# Side-chain recognition between a minibinder and NrdR

The target was the transcriptional repressor NrdR.

Target sequence: MRCPHCHKNGSRVVDSRPSEDGSFIRRRRECIHCGFRFTTFERYEETPLLVIKKDGTRQEFSRQKILNGIVRSAEKRPVSMERLTKIADKVEKQIRSIGESEVSSQIIGKFVMNELKGVDEIAYIRFASVYRQFKDVDAFMSELETMMKAEHKK

Starting minibinder sequence: SHIKELFKEFAKIMMRKYKEMGYDTSSPLYKRVARVYEEVERDATEELMDEFSRLMREYIKTQ

Structure prediction before any mutation:
């Protein structure tokens, strides 16, 4: 790494501290040539992510949009905001783990529904009703029937 | 109880959603669906759940 003072390459790390939330590492460095001390931050490089909508248009990925949809589906349900926030965080991690620069909105919806089903089934069907269009009605009804049969076995 | 609550919410969503999409609410088939829906809201018995699902699928096919 080039020294910001003398512009020569070569420094040593004299201290490393993770941030309080663990999102980056703060490093104190000392130039081996001039002794100038400076601070660097080390973070994961996040790949830009686009969402491909059903109509083929593209939007920038937004964790907040996912969370807003989850919160709306869980309105008046006995589910904490902390619980709903954890769903959105987990879904974002799942999407980013695919490793692609673009992801379909259908895939995002499936991730949300899978997580939400294990949290509150009423919120799940509310979310699913918004996510699925009229033309998918038979598929939606069949999915719900399967879920209700699973509840009978329990 | 939980299954009944779940089905009532499903039925409510379906009745609202197709009405919002402009499906024909004057047809005899819709009126049968609506009557069964009212019964489901009172008590979602297995027989009523099956009847509602059958009628709703038939109603959708006519739209």
């Amino acid at each position: 790494m080039r020294c910001p003072h003398c512009h020569k390459n070569g420094s040593r790390v004299v201290d490393s501290r993770p941030s309080e939330d663990g999102s980056f590492i703060r490093r104190r460095r000392e130039c081996i040539h001039c002794g100038f001390r400076f601070t660097t931050f080390e973070r994961y490089e996040e790949t830009p992510l686009l969402v491909i909508k059903k109509d083929g248009t593209r939007q920038e990925f937004s964790r907040q949009k996912i969370l807003n949809g989850i919160v709306r589906s869980a309105e008046k349900r006995p589910v904490s905001m902390e619980r709903l926030t954890k769903i959105a965080d987990k879904v974002e991690k799942q999407i980013r783990s695919i490793g692609e620069s673009e992801v379909s909105s259908q895939i995002i919806g499936k991730f949300v529904m899978n997580e939400l089903k294990g949290v509150d089934e009423i919120a799940y069907i509310r979310f699913a009703s918004v996510y699925r269009q009229f033309k998918d009605v038979d598929a939606f009804m069949s999915e719900l029937e399967t879920m209700m049969k699973a509840e009978h076995k329990k | 109880s939980h299954i009944k609550e779940l089905f009532k919410e499903f039925a409510k969503i379906m009745m609202r959603k197709y009405k919002e999409m402009g499906y024909d609410t004057s047809s005899p088939l819709y009126k049968r669906v609506a009557r069964v829906y009212e019964e489901v809201e009172r008590d979602a018995t297995e027989e009523l759940m099956d009847e509602f699902s059958r009628l709703m699928r038939e109603y959708i096919k006519t739209q």

All structures were computer models, and the effects on binding were predicted from them rather than measured.

## 1. Ile3→Arg

Ile3→Arg, in the binder's first helix, raised predicted affinity. Isoleucine had rested against target Glu151 and His152. Arginine kept the His152 contact, lay along target Met148 and hydrogen-bonded to its backbone, so a long side chain with a donor at its tip apparently suited this site. The mutant became the baseline.

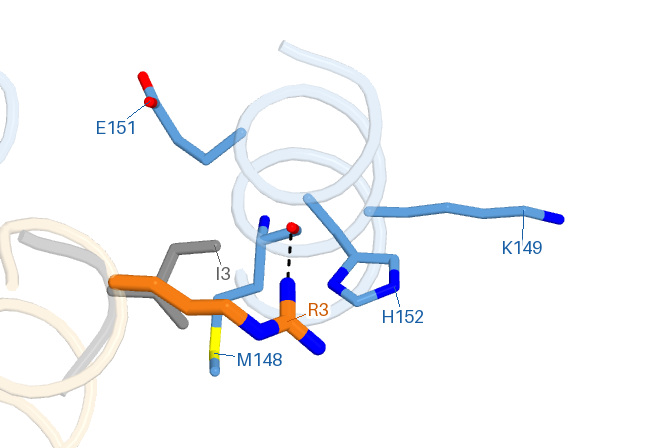
Ile3→Arg beside target Met148, Glu151 and His152, with the old side chain in gray, the new in orange and target residues in blue. Here and below, any dashes link polar atoms that lie close in one sampled model; the description keeps to bonds found in a majority of the models.

## 2. Ile13→Lys

With Ile13→Lys, predicted affinity was far lower. Isoleucine, midway along helix 1, had nestled against target Ile125, Arg126 and Ser129. The mutant could not be placed reliably on the target, plausibly because lysine brought a positive charge onto a partly nonpolar surface beside Arg126.

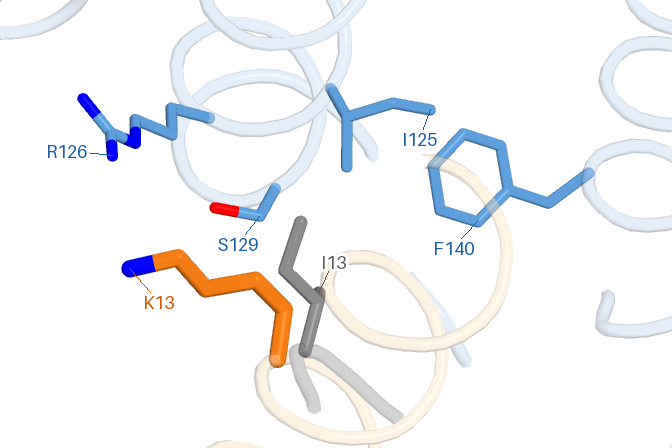
Ile13→Lys with target Ile125, Arg126, Ser129 and Phe140.

## 3. His2→Arg + Arg3→Phe + Ile13→Asp + Glu46→Gln

His2→Arg + Arg3→Phe + Ile13→Asp + Glu46→Gln came out far behind in the prediction, with no dependable binding arrangement. In the baseline, binder His2 and Arg3 had hydrogen-bonded to target Glu121 and Met148, respectively, while binder Glu46 only grazed target His152. A charge at position 13 was again a suspect, although its effect could not be separated from the others.

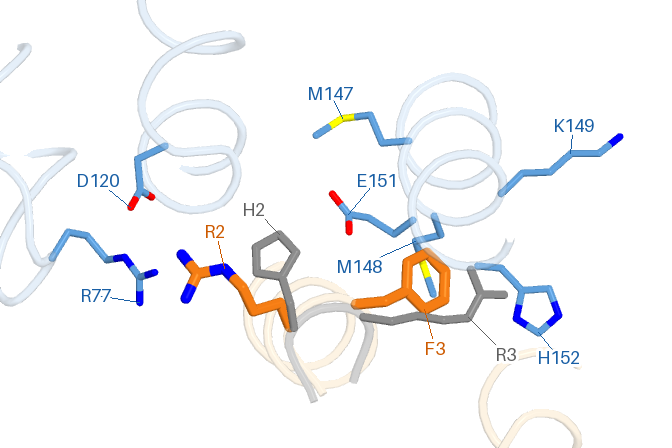
Arg3→Phe and His2→Arg, overlaid on the baseline pose, near target Arg77, Asp120, Met148, Glu151 and His152.

## 4. Met56→Asp

The helix 3 mutation Met56→Asp sharply lowered predicted affinity. Methionine had leaned on target Met141, and with aspartate the model found no convincing complex. A short, charged side chain probably could neither replace that nonpolar contact nor shed its water cheaply.

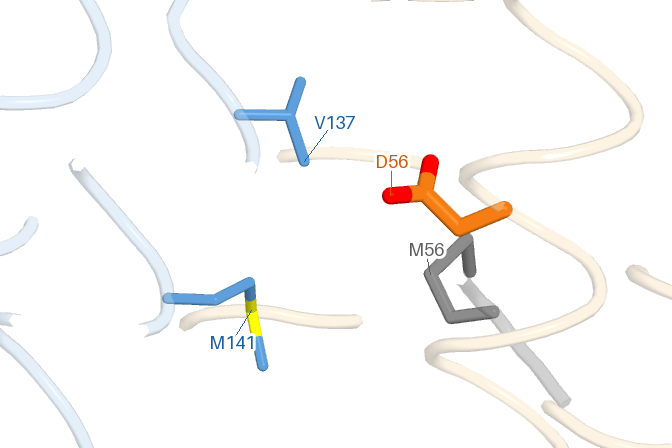
Met56→Asp with target Val137 and Met141.

## 5. Glu5→Arg + Lys17→Gly + Arg57→Val

Predicted affinity was much lower for Glu5→Arg + Lys17→Gly + Arg57→Val, whose position on the target was uncertain. Binder Glu5 had formed a salt bridge with target Arg77, and binder Arg57 had paired with target Asp138 and Glu145. The binder's Lys17 had hydrogen-bonded to the backbone of target Ser129 and touched Phe134. Charge reversal, lost ion pairs and a helix-weakening glycine could each have contributed.

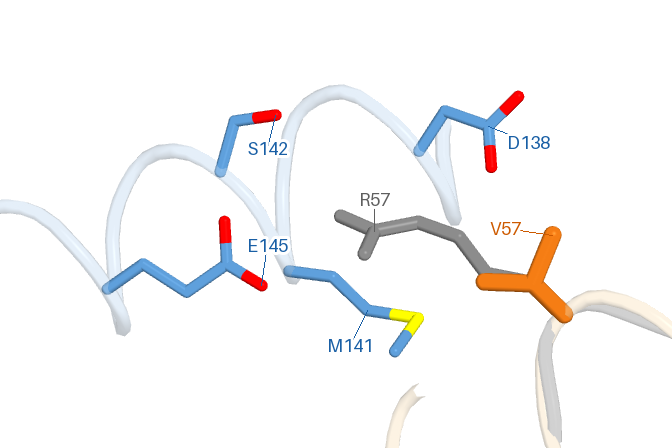
Arg57→Val, superimposed on the baseline pose, with target Asp138, Met141 and Glu145.

## 6. Leu6→Ile + Lys17→Phe + Ile60→Leu

The prediction put Leu6→Ile + Lys17→Phe + Ile60→Leu behind the baseline. At binder position 6, isoleucine kept most of leucine's contacts but no longer reached target Leu144, which binder Phe7 also lost. Phe17 stayed against target Phe134 without the bond to Ser129, and Leu60 still met target Val137. Looser packing or the missing hydrogen bond may have been the cost.

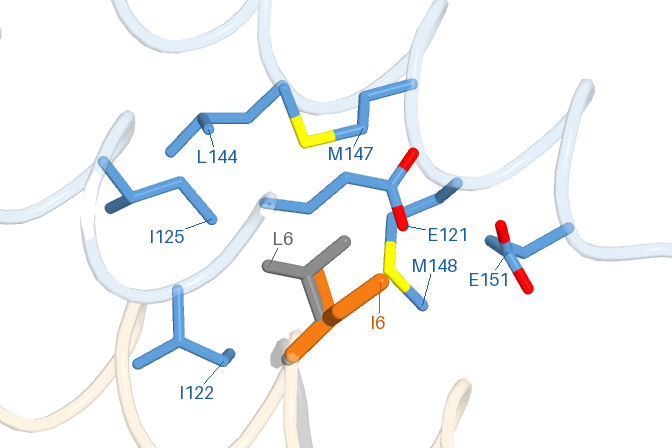
Leu6→Ile among target Glu121, Ile122, Ile125, Leu144, Met147 and Met148.

## 7. Phe10→Gly

Phe10→Gly left predicted affinity essentially unchanged. The ring had sat against target Phe140, Met141 and Leu144, whereas glycine scarcely reached the surface. Other binder residues appeared to compensate: Ile13, Met14 and Tyr18 gained contacts with target Phe140, Met141 and Val137, respectively. A well-packed residue was thus dispensable in the model. The baseline remained the Ile3→Arg mutant.

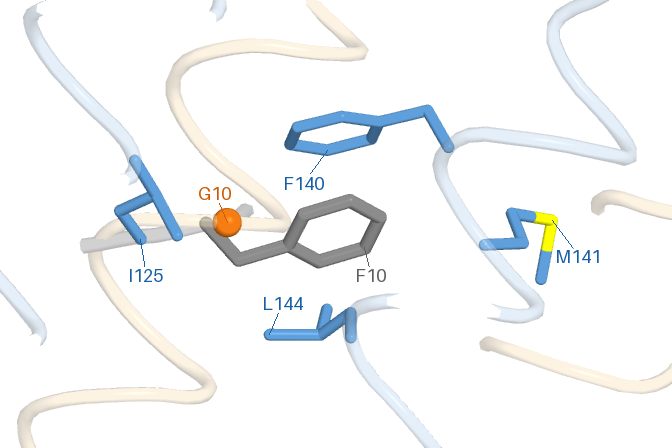
Phe10→Gly facing target Ile125, Phe140, Met141 and Leu144.

## 8. Glu9→Trp

Glu9→Trp fell far behind in the prediction. Glutamate had lain against target Ile122, Ile125 and Arg126, forming a salt bridge with the arginine. Tryptophan still touched Ile122 and Arg126 but lost both the ion pair and Ile125, which suggested that aromatic bulk was a poor substitute for a matching charge.

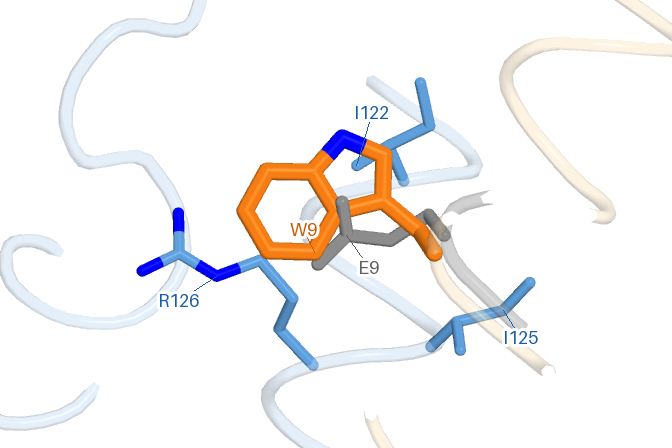
Glu9→Trp with target Ile122, Ile125 and Arg126.

## 9. Arg3→His + Phe10→Ile + Ser53→Leu

Arg3→His + Phe10→Ile + Ser53→Leu gave lower predicted affinity. Histidine touched target Glu151 but lacked arginine's bond to the Met148 backbone. Ile10 met target Leu144 and Met148, and Leu53 reached target Glu145 and Met148, where serine had made little contact. Meanwhile, binder Leu6 lost target Glu121 and Ile122. Losses near the start of helix 1 may have outweighed the new packing.

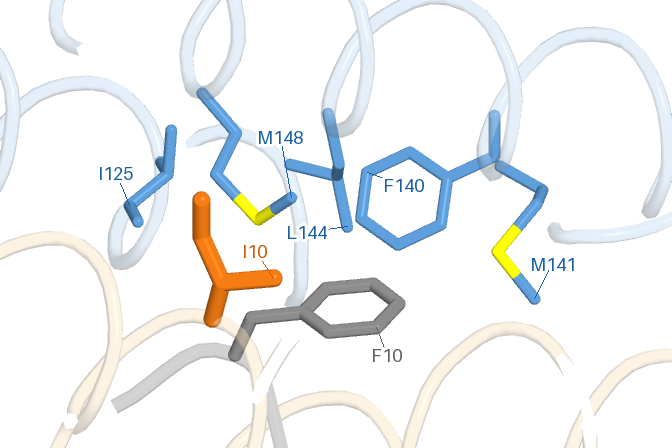
Phe10→Ile with target Phe140, Met141, Leu144 and Met148.

## 10. Arg3→Tyr + Glu5→Tyr + Glu9→Tyr + Arg57→Lys

For Arg3→Tyr + Glu5→Tyr + Glu9→Tyr + Arg57→Lys, predicted affinity was far lower, and no trustworthy complex emerged. The tyrosines replaced the arginine bonded to target Met148 and the glutamates paired with target Arg77 and Arg126, while position 57 kept its charge. Losing those polar partnerships was a likely cause, though no mutation could be singled out.

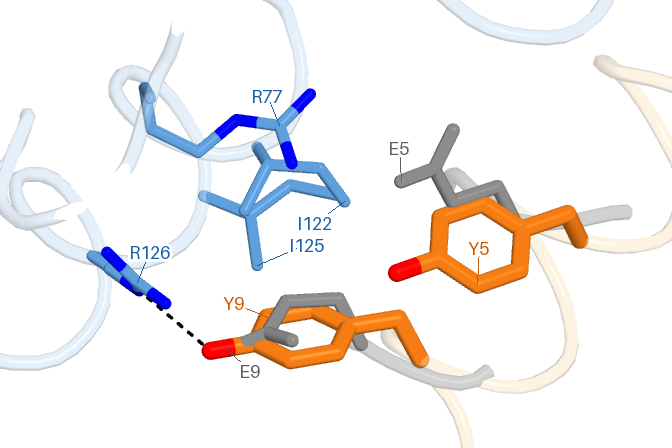
Glu9→Tyr and Glu5→Tyr near target Arg77, Ile122, Ile125 and Arg126.

## 11. Phe10→Gly + Lys17→Met + Tyr18→Ala

Phe10→Gly + Lys17→Met + Tyr18→Ala came out far ahead in the prediction. Met17 exchanged lysine's contacts with target Ser129 and Phe134 for nonpolar packing against Val137 and Phe140. Ala18 only brushed target Val137, but the baseline's tyrosine had held no consistent contact. Binder Ile13 and Met14 again reached target Phe140 and Met141, and binder Arg16 gained a hydrogen bond to target Ser129.

Because Phe10→Gly alone had been neutral, the gain seemed to require one or both of the other mutations. Perhaps removing bulky rings let the flexible methionine settle onto the hydrophobic patch. All three mutations joined Arg3 in the baseline.

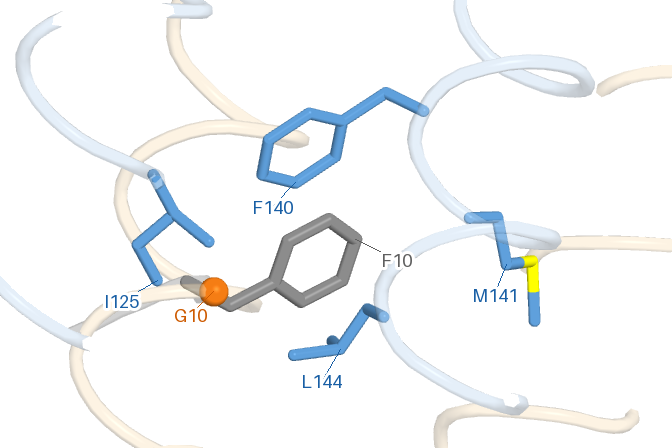
Phe10→Gly opposite target Ile125, Phe140, Met141 and Leu144.

## 12. His2→Tyr + Met14→Leu + Glu20→Arg + Arg57→Met

Predicted affinity was higher with His2→Tyr + Met14→Leu + Glu20→Arg + Arg57→Met. Tyr2 hydrogen-bonded to the backbone of target Glu121, kept histidine's contact with Glu151 and added Ile122. Leu14 held target Phe140 and Met141 but gave up Val137. Met57 stayed on target Met141 and replaced the salt bridge to Glu145 with simple contact.

Binder Arg20 lay against target Arg132, which glutamate had hardly reached, despite their like charges. Broader packing may have offset the electrostatic costs, but no mutation could be credited individually. This mutant became the baseline.

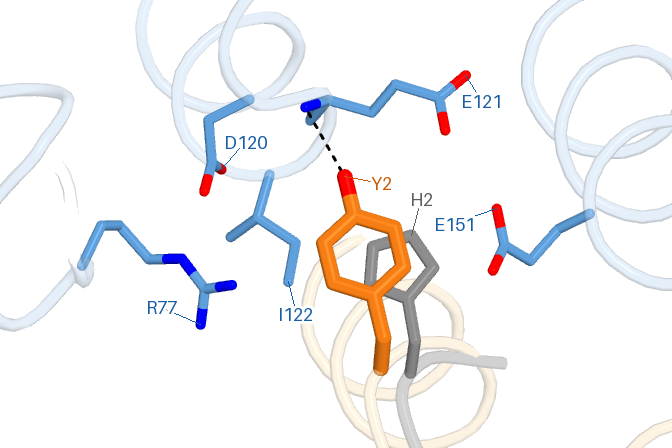
His2→Tyr with target Glu121, Ile122 and Glu151.

## 13. Ile60→Tyr

Ile60→Tyr, near the end of helix 3, made predicted affinity much lower. Isoleucine had fitted against target Val137, Asp138 and Met141, of which tyrosine retained only Val137. Binder Met17 also lost target Asp136 and Phe140, as though the large ring had disturbed the seating of the neighboring helix.

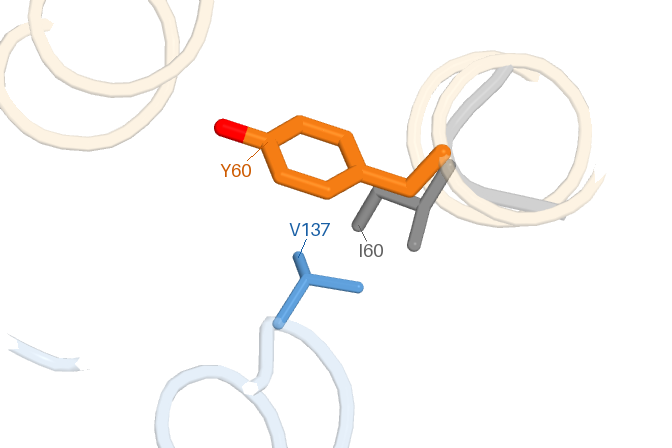
Ile60→Tyr beside target Val137, with the old binder overlaid on the new pose.

## 14. Glu5→Gln + Leu6→Gln + Glu9→Asn

The prediction placed Glu5→Gln + Leu6→Gln + Glu9→Asn far behind and gave it no well-defined binding mode. Neutral amides replaced the acids paired with target Arg77 and Arg126, as well as the leucine lying against target Glu121, Ile122 and Met148. They presumably supplied neither the charge nor the nonpolar surface that this stretch favored.

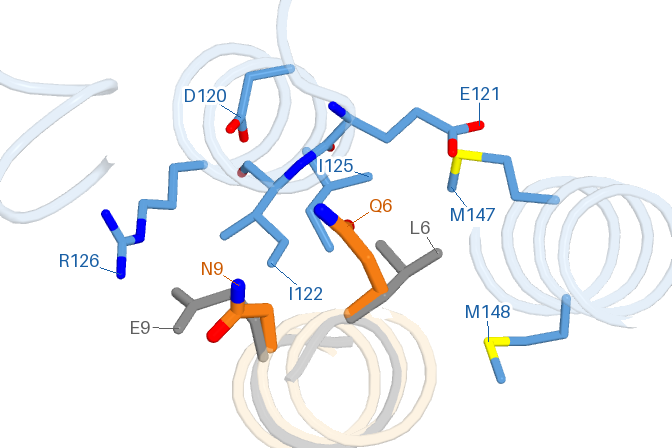
Leu6→Gln and Glu9→Asn, laid onto the baseline pose, with target Glu121, Ile122, Ile125, Arg126 and Met148.

## 15. Arg3→Tyr + Ile13→Leu + Ala18→Val

Arg3→Tyr + Ile13→Leu + Ala18→Val lowered predicted affinity. Tyr3 preserved contact with target Met148, Glu151 and His152, but not the backbone hydrogen bond. Leu13 added target Arg126 to isoleucine's contacts, and Val18 engaged target Val137 more fully, while binder Leu6 lost target Glu121 and Ile122. As in mutant 9, new packing seemed insufficient to repay losses around binder positions 3 and 6.

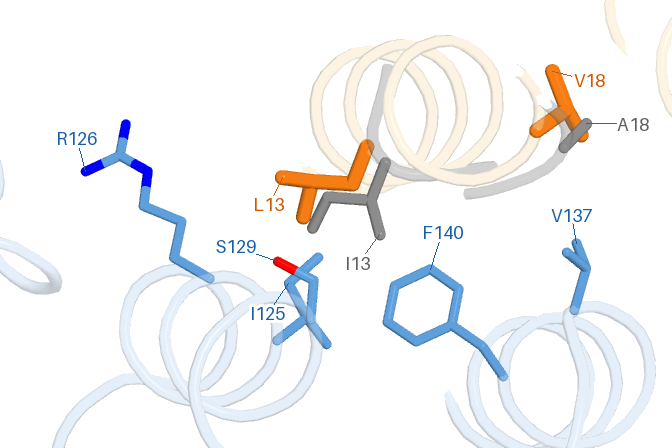
Ile13→Leu and Ala18→Val with target Ile125, Arg126, Ser129, Val137 and Phe140.

## 16. Phe7→Met + Leu14→Tyr + Met57→Gln

With Phe7→Met + Leu14→Tyr + Met57→Gln, the binder came out far behind in the prediction. Met7 kept the contact with target Met148, Tyr14 added target Val137 and Leu144, and Gln57 retained target Met141 but lost Glu145. Binder Met17 and Met21 both parted from target Asp136. Tyrosine's hydroxyl may have been ill suited to a nonpolar patch, but the contacts did not clearly explain so large a drop.

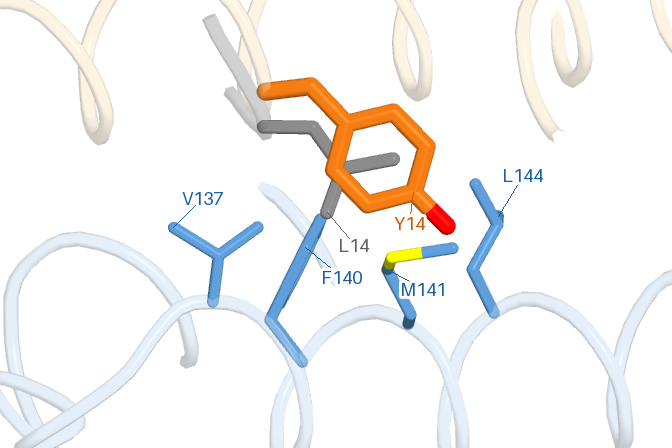
Leu14→Tyr among target Val137, Phe140, Met141 and Leu144.

## The resulting design

Mutant 12 was the best overall, with far higher predicted affinity than the start. It carried His2→Tyr + Ile3→Arg + Phe10→Gly + Met14→Leu + Lys17→Met + Tyr18→Ala + Glu20→Arg + Arg57→Met, and its interface was modelled with confidence.

Final sequence: SYRKELFKEGAKILMRMAKRMGYDTSSPLYKRVARVYEEVERDATEELMDEFSRLMMEYIKTQ

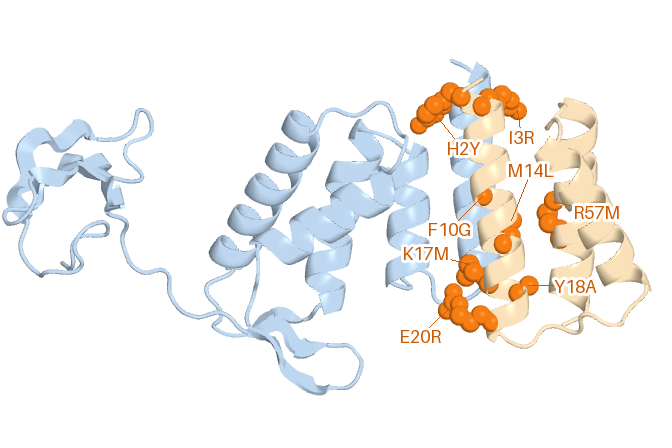
The whole final complex, with the target in pale blue, the binder in pale orange and side chains that differ from the start as orange spheres.

## What NrdR asked of a binder

The predictions favored an interface carried by helix 1, with polar anchors along its first turns: Arg3 bonded to the backbone of target Met148, and Glu5 and Glu9 paired with target Arg77 and Arg126. Single mutations supported Arg3 and Glu9, whereas the evidence for Glu5, and for nearby packing by Tyr2 and Leu6, came from combinations.

Farther along, the models preferred medium-sized nonpolar side chains over the target patch of Ile125, Val137, Phe140 and Met141. The binder supplied Ile13, Leu14 and Met17, supported from helix 3 by Met57 and Ile60. Small residues at positions 10 and 18 did well in combination with Met17.

The predictions argued against charged residues at binder position 13, aspartate at 56, and bulky aromatics at 9 or 60, and less certainly at 14. Mutants that gained contacts while giving up Arg3's hydrogen bond still had lower predicted affinity.